Mutating a helical minibinder against a Sphaerobacter GCN5-related N-acetyltransferase

The starting design is an 85-residue helical minibinder that lays its second and third helices against a GCN5-related N-acetyltransferase from Sphaerobacter. All structures and effects described here come from computation, and none from experiment.

Target sequence: MAGIEVRRAGRGDIADVVRLRWEMCVEQGVADADDQEGYDRYAAALHDFLERWIDDVQCRVFVAVDEGSGKRVAMAALWLWPVLPWPGGLAQWQGHVTSVYTIPGYRRRGIARRLMGAVRDAAAAHGATRLVLETTPMSAPLYQDLGFVASRIVELRLDSAEDRD

Starting binder sequence: MSEERKEEIFSLLEEAAEQVEKKNYEKADEVLNKLKKLFEKYVESEELMEKLGKLVYLFQEKGDELTAESFDEFKEELTESIKSA

Backbone model:
């Protein structure tokens, strides 16, 4: 895709990743665009998190960059975690994908698909044999087209409903 | 879902199709985002949610392959599904 570079994010990208995550949350209705206090609190927390983890081998954040302007216009995040191997299959890694987001002016260019390609390649290169993510009915078609299928993963919530607001 | 809410949804679906036909893609995206918020607030059917999700996916990720005609076909299928619900 001409004019767009997909690459792993580094420390110089942290501020942009924070903004992209916030914009995603606003679009999803879990954050308010006018809530400056909420933004400041979130940005500080995520910035601190990324300062600790963005260069770690288990944390792979990818960005799409407009080569003409340098603007980071999309992201996807991958977490790699070790798993106990099984007899007959000795894979020791799996990945969890979050935060797949493209800003509105850069949609319709296949950027999300390119980011997911980079995520898949990085996970495979690290020895992961499985990627998981959470979908909603609204987002499911994207991931079905990328080859994701339903699994038997279940969850038990340990946080209160208030903490999720 | 009330008939008033259905009419609002139908009006937005028609507007999205018109904006895609006119190639006003930023406006079409705005209309689709309004539809997503209405569905999340008022629609409980996972089937209807997935159908809107398909339309949004085709527009946002397959835009180079999506024609105004094919967008309209998916929009009509969703409209009929809502009428049947």
């Amino acid at each position: 895709m001409a004019g767009i570079e997909v690459r792993r994010a580094g420390r110089g990208d942290i501020a942009d990743v924070v903004r992209l995550r916030w914009e995603m949350c606003v679009e999803q209705g879990v954050a308010d665009a006018d809530d400056q206090e909420g933004y400041d609190r979130y940005a500080a927390a995520l910035h601190d998190f990324l300062e600790r983890w963005i260069d770690d081998v288990q944390c792979r954040v990818f960005v799409a960059v407009d080569e003409g302007s340098g603007k980071r216009v999309a992201m996807a995040a991958l977490w790699l975690w070790p798993v106990l191997p099984w007899p007959g299959g000795l894979a020791q890694w799996q990945g969890h994908v979050t935060s797949v987001y493209t800003i509105p002016g850069y949609r319709r260019r296949g950027i999300a698909r390119r980011l997911m390609g980079a995520v898949r390649d990085a996970a495979a290169a690290h020895g992961a044999t499985r990627l998981v993510l959470e979908t909603t009915p609204m987002s499911a078609p994207l991931y079905q087209d990328l080859g994701f299928v339903a699994s038997r993963i279940v969850e038990l919530r340990l946080d209160s409903a208030e903490d999720r607001d | 879902m009330s008939e008033e809410r259905k009419e609002e949804i139908f009006s937005l679906l028609e507007e999205a199709a018109e904006q895609v036909e006119k190639k006003n893609y930023e406006k079409a995206d705005e209309v689709l985002n309004k539809l997503k918020k209405l569905f999340e607030k008022y629609v409980e059917s996972e089937e209807l949610m997935e159908k809107l999700g398909k339309l949004v996916y085709l527009f946002q990720e397959k835009g180079d392959e999506l024609t105004a005609e094919s967008f309209d076909e998916f929009k009509e299928e969703l409209t009929e599904s809502i009428k049947s619900a």

The binder's helix 3 runs across the target's Pro137, Met138, Pro141, Leu142 and Asp145, then reaches a target loop carrying Arg107 and Arg108. From helix 2, the binder's Tyr25 rests on Arg108, while its Asp29 and Lys36 form salt bridges with Arg107 and Glu27, respectively. Each mutant is compared with the parent sequence, meaning the best design so far.

Mutant 1. Binder lysine 37, which only grazes the target's Glu27, goes to arginine. The prediction is essentially unchanged. Arginine keeps the charge and the same marginal contact, and the parent keeps lysine.

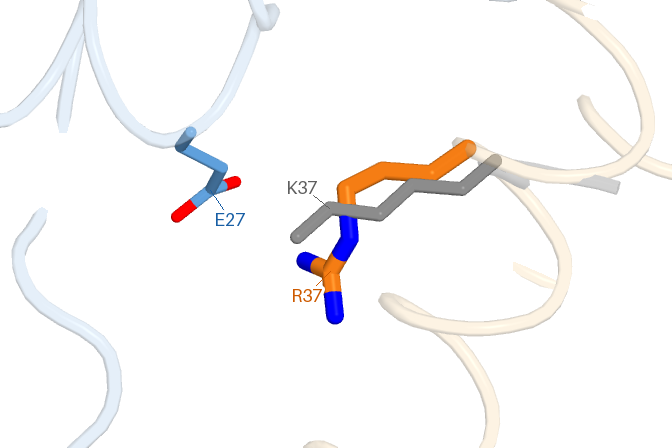
Lysine 37 to arginine near Glu27, with the old side chain in gray, the new one in orange and the target in blue. Here and below, any dashes link polar atoms that lie close in one sampled model; the text follows the consensus of the predictions, so the two can differ.

Mutant 2. Glutamate 61 to aspartate shortens a binder side chain that rests on the target's Ala112. The two designs come out about level, so the parent stands. Aspartate leaves Ala112 and brushes the target's Arg113, which gains a hydrogen bond from binder Tyr57. These small changes may offset each other.

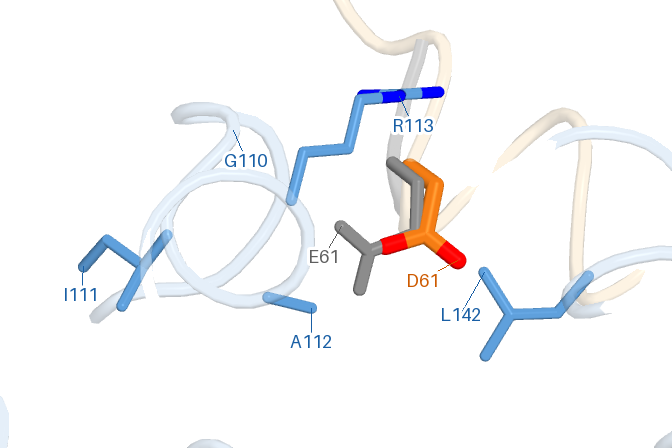
Glutamate 61 to aspartate, with the target's Ala112, Arg113 and Leu142.

Mutant 3. Glutamate 50 to glutamine neutralizes a helix 3 residue lying against the target's Pro137. No real change is predicted, and glutamate stays. Glutamine makes the same contact, which presumably owes little to charge.

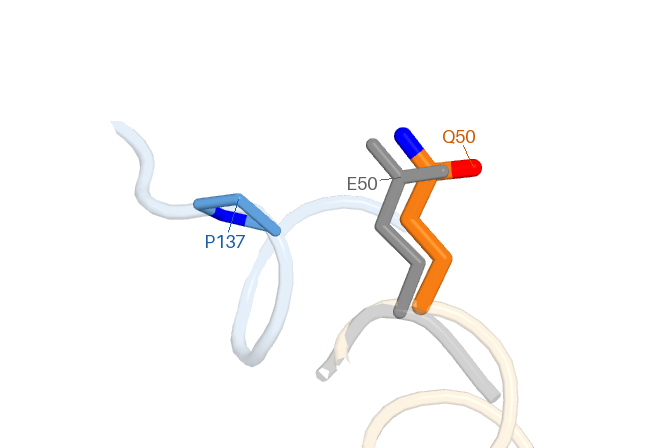
Glutamate 50 to glutamine beside the target's Pro137.

Mutant 4. In helix 2, glutamate 40 to tyrosine replaces a residue that scarcely reaches the target's Gln28. This gives a predicted gain and becomes the parent sequence. The tyrosine packs against both Gln28 and Met138, probably covering surface that the flexible, charged glutamate left open. Nearby, binder Asn33 gains a hydrogen bond to the target's Arg107, although binder Lys36 now also sits near that positive charge.

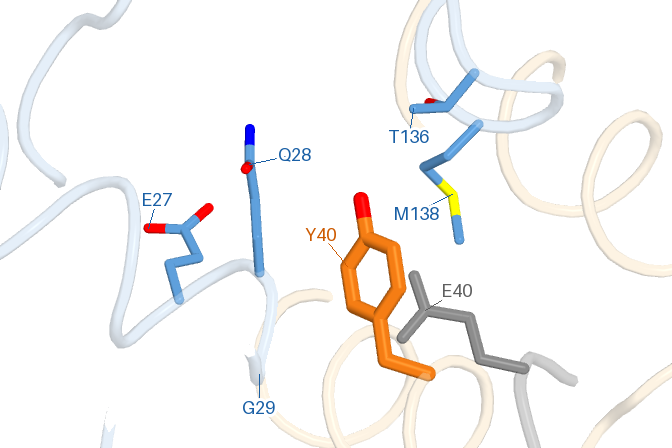
Glutamate 40 to tyrosine, with the target's Glu27, Gln28 and Met138.

Mutant 5. Glutamate 21 to alanine trims a helix 1 residue that has no consistent contact with the target. The outcome is neutral and the mutation is left behind. Alanine makes no steady contact either, as expected outside the interface.

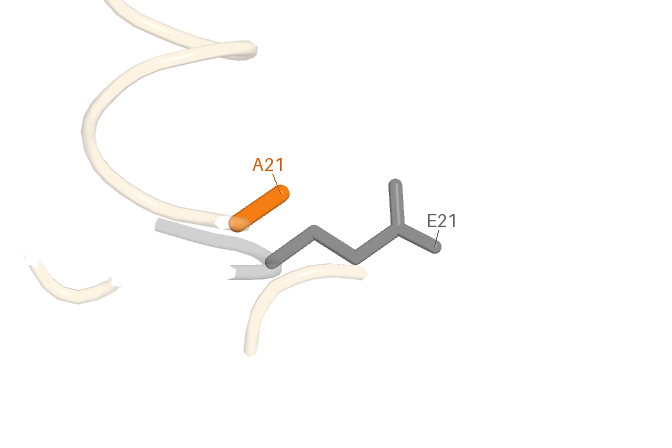
Glutamate 21 to alanine, with no target residue close enough to draw.

Mutant 6. Glycine 53 to methionine adds a side chain where helix 3 lightly touches the target's Met138 and Pro141. A large predicted loss follows, and the parent keeps glycine. The binder no longer has a reliable placement, so there are no new contacts to read. The likely explanation is that the helix passes too close to the target here to fit a methionine.

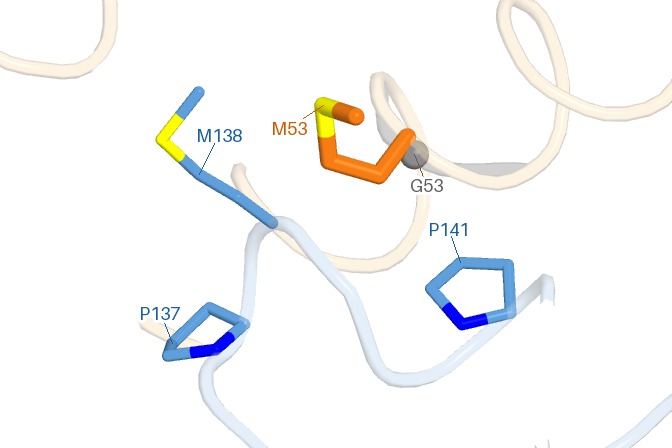
Glycine 53 to methionine, with the target's Pro137, Met138 and Pro141.

Mutant 7. Three mutations come together: tyrosine 25 to asparagine, leucine 52 to tryptophan and glycine 53 to tyrosine. In the parent, these positions meet the target's Arg108, Met138 and, lightly, the Met138–Pro141 surface, respectively. The predicted loss is again large, and all three are dropped. No dependable complex emerges. Two bulky rings could crowd Met138, and asparagine may give up packing on Arg108, but this mutant cannot apportion the blame.

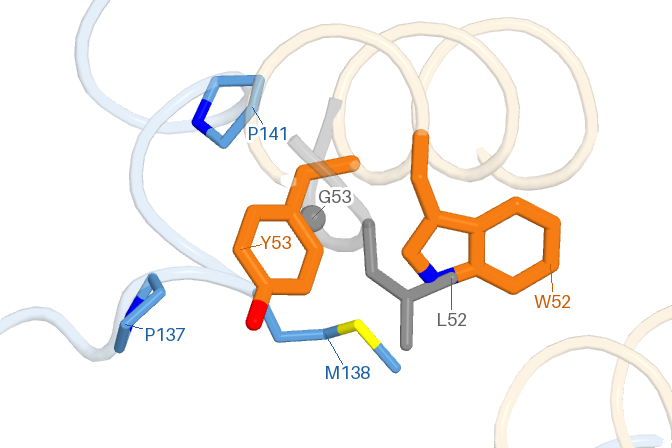
Glycine 53 to tyrosine and leucine 52 to tryptophan, with the target's Pro137, Met138 and Pro141.

Mutant 8. Glycine 63 to alanine alters the loop after helix 3, which in this parent just brushes the target's Arg108. The prediction hardly moves, and glycine is retained. Alanine touches Arg108 just as lightly. Binder Lys62 is no longer near the like-charged target Arg113, to no evident benefit.

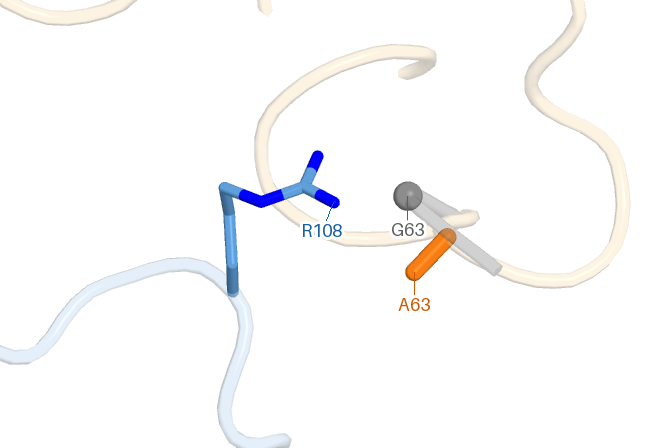
Glycine 63 to alanine beside the target's Arg108.

Mutant 9. Leucine 52 to tryptophan now comes alone, replacing a side chain packed against the target's Met138. It brings a large predicted loss and is discarded. The model cannot settle on a binding position, suggesting that the indole is too big for the space leucine fills. This mutation could therefore account for the loss in mutant 7, though its companions are not cleared.

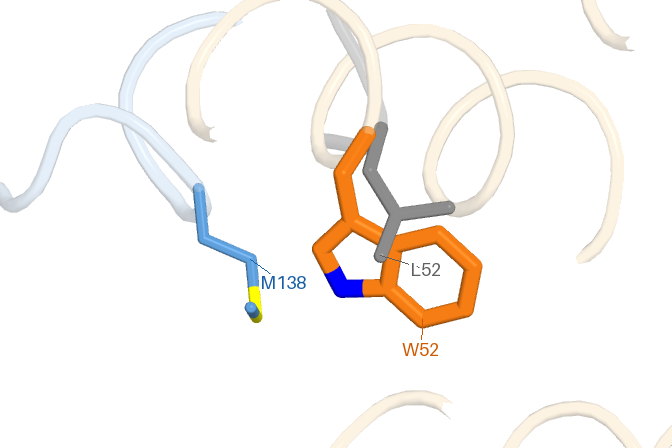
Leucine 52 to tryptophan beside the target's Met138.

Mutant 10. Tyrosine 57 to leucine replaces a ring that lies on the target's Pro141, Leu142 and Asp145 and hydrogen-bonds to that aspartate. The result is a predicted gain, and leucine enters the parent sequence. It keeps all three packing partners without the hydrogen bond. On the binder, Glu50 shifts from Pro137 to Pro141, and Lys62 leaves Arg113 to lie against Asp145. The smaller side chain may let the helix seat better on this largely nonpolar patch.

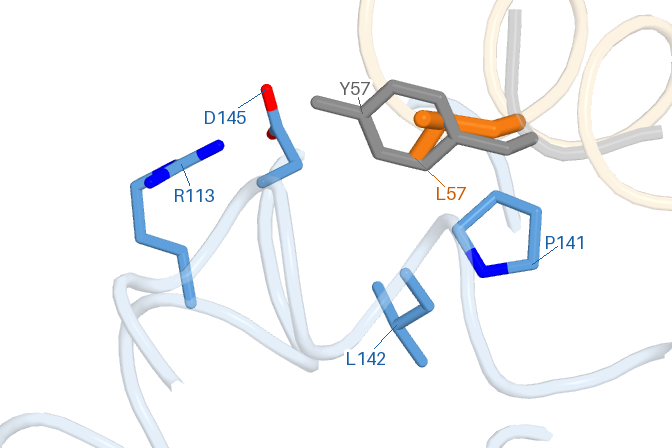
Tyrosine 57 to leucine, with the target's Arg113, Pro141, Leu142 and Asp145.

Mutant 11. Lysine 62 to leucine changes a binder loop residue that now packs against the target's Asp145 and forms a salt bridge with it. This is a predicted loss, so lysine stays. Leucine only skims Arg113 and Asp145, probably because it lacks both the reach and the charge to engage the carboxylate.

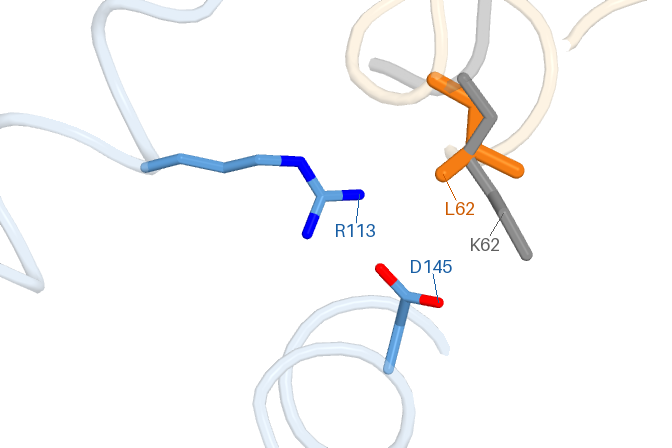
Lysine 62 to leucine, with the target's Arg113 and Asp145.

Mutant 12. Glycine 53 to valine revisits the light contact with the target's Met138 and Pro141. The predicted loss is large, and glycine remains. Once more the binder finds no convincing placement. Since valine fares as poorly as methionine, there appears to be very little room here, and valine's branching is also awkward in a helix.

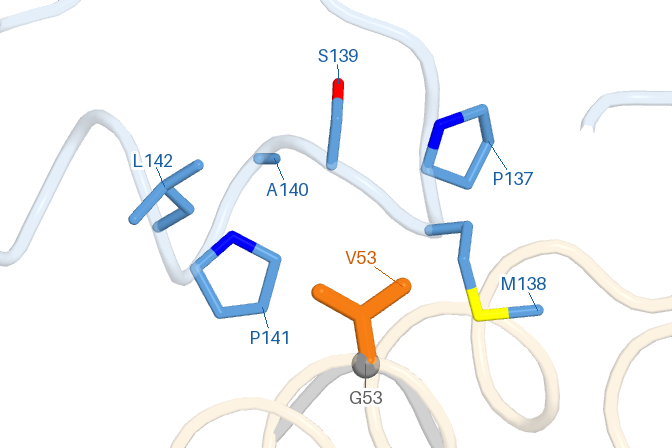
Glycine 53 to valine, laid onto the parent's pose, with the target's Pro137, Met138, Pro141 and Leu142.

Mutant 13. Asparagine 33 to glutamate puts a charge on the helix 2 residue that hydrogen-bonds to the target's Arg107. The mutant shows a predicted loss and is set aside. Glutamate forms a salt bridge with Arg107, but also approaches the target's negative Glu27. Elsewhere, binder Glu61 pairs with Arg113 and the Gly63 backbone bonds to Arg108, while Leu57 and Lys62 both lose Asp145. Repulsion and the lost contacts plausibly outweigh the additions.

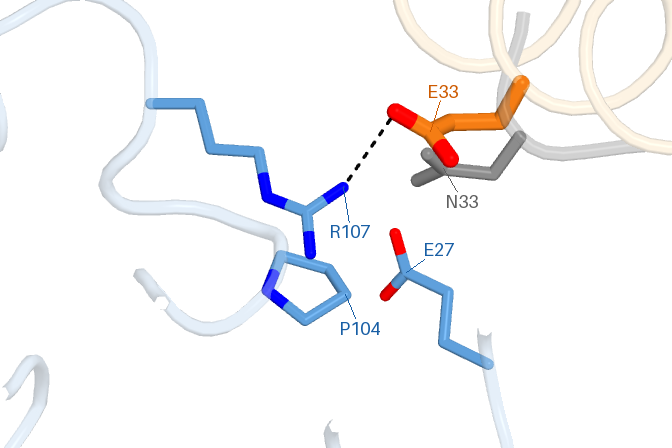
Asparagine 33 to glutamate, with the target's Glu27, Pro104 and Arg107.

Mutant 14. Phenylalanine 59 to glutamine replaces a helix 3 residue that meets the target's Arg108 through both packing and a backbone hydrogen bond. A predicted loss leaves the parent in place. The hydrogen bond survives but the packing goes, and new contacts from binder Glu61 to Leu142 and Gly63 to Arg108 do not compensate. The ring seems to matter, as aromatic faces often pair well with arginine.

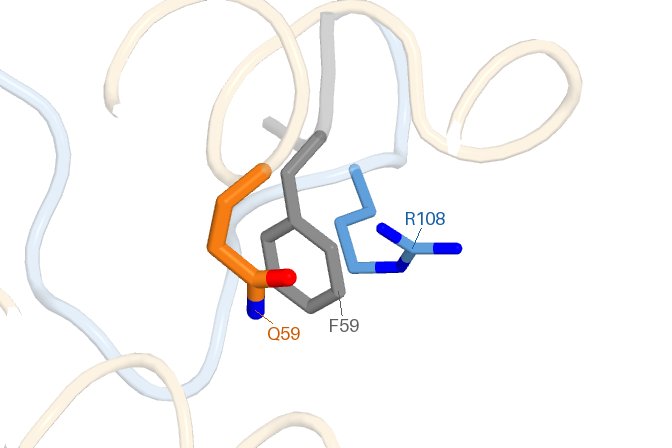
Phenylalanine 59 to glutamine beside the target's Arg108.

Mutant 15. Glutamate 50 to leucine changes the binder residue now resting on the target's Pro141. It makes no appreciable difference and is not kept. Leucine holds the same contact, and binder Glu61 picks up Leu142. With glutamine also neutral, position 50 looks tolerant of varied chemistry.

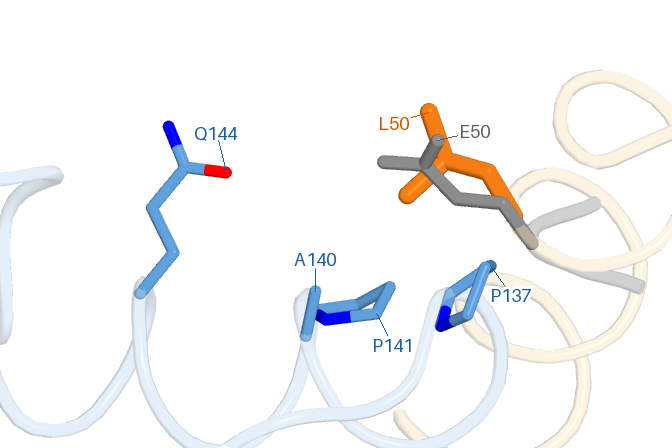
Glutamate 50 to leucine, with the target's Pro137, Pro141 and Gln144.

Mutant 16. Glutamine 60 to glutamate charges a binder residue that lies along the target's Arg107 and shares a backbone-to-backbone hydrogen bond with Arg108. Here there is a predicted gain, and this becomes the parent sequence. Glutamate preserves both interactions and adds a salt bridge to Arg107, although binder Lys62 loses its packing on Asp145. The likely benefit is a complementary charge on a shape that already fits.

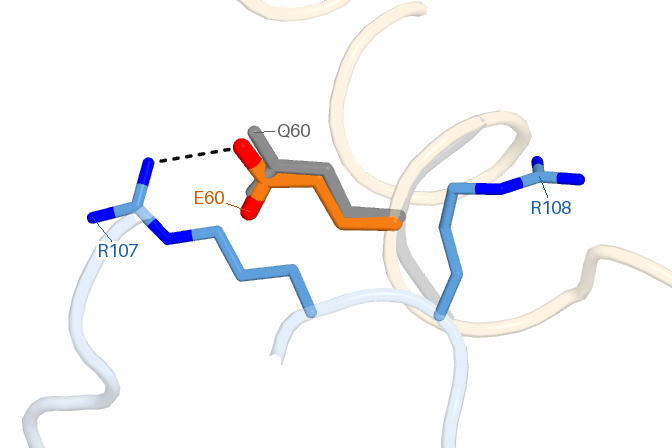
Glutamine 60 to glutamate, with the target's Arg107 and Arg108.

Mutant 17. This mutant combines aspartate 29 to methionine, glycine 63 to proline and threonine 79 to isoleucine. In the current parent, Asp29 only grazes the target's Pro104, Gly105 and Arg107, and the other two make no steady contact. Together they yield a predicted gain and are carried forward. Met29 packs against Pro104, Arg107 and Arg108, Pro63 leans on Arg108, and Ile79 in helix 4 stays out of the interface. Binder Glu60 also ends up near the target's like-charged Glu27. Better covering of the arginine loop, perhaps with a stiffer binder loop, could explain the result, but no single mutation can be credited.

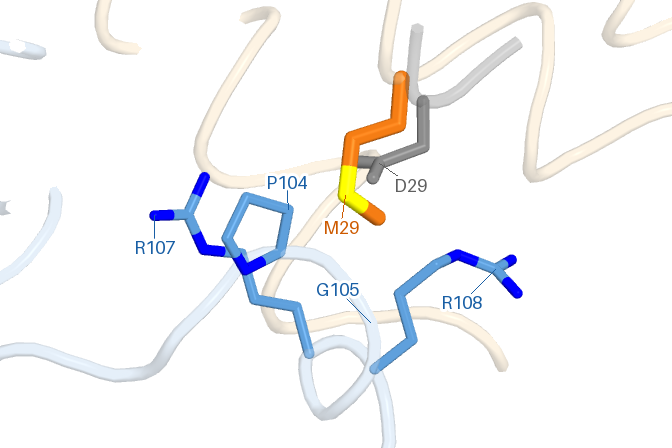
Aspartate 29 to methionine, with the target's Pro104, Gly105, Arg107 and Arg108.

Mutant 17 is the best design overall, a large predicted gain over the start. It carries Met29, Tyr40, Leu57, Glu60, Pro63 and Ile79.

Final binder sequence: MSEERKEEIFSLLEEAAEQVEKKNYEKAMEVLNKLKKLFYKYVESEELMEKLGKLVLLFEEKPDELTAESFDEFKEELIESIKSA

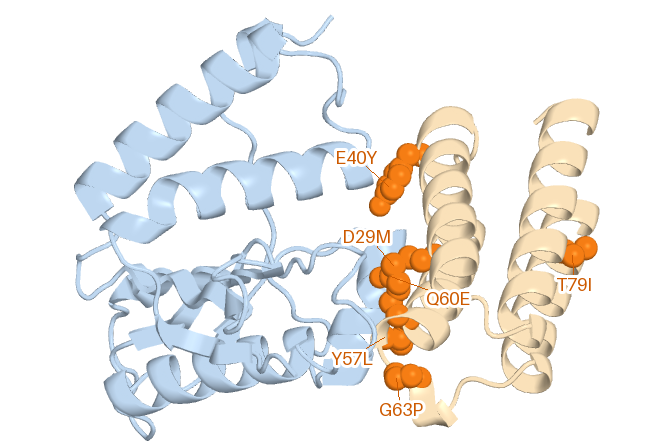
The final complex, with the target in pale blue, the binder in pale orange and side chains that differ from the start as orange spheres.

On the target's surface from Pro137 to Leu142, the predictions favor close, well-sized packing: leucine at binder positions 52 and 57, glycine at 53, and tyrosine at 40 spanning Gln28 and Met138. They argue strongly against tryptophan at 52 and against valine or methionine at 53. Positions 21, 37, 50 and 61 tolerate the replacements tried.

Around the target's Arg107 and Arg108, the predictions favor an aromatic ring at binder position 59 and glutamate at 60, both making backbone hydrogen bonds to Arg108. Tyr25, Met29 and Pro63 add packing there, though their separate contributions are unknown. Charge needs careful placement: lysine at 62 is preferred to leucine opposite the target's Asp145, while position 33, between Arg107 and Glu27, is predicted to do better with neutral asparagine than with glutamate.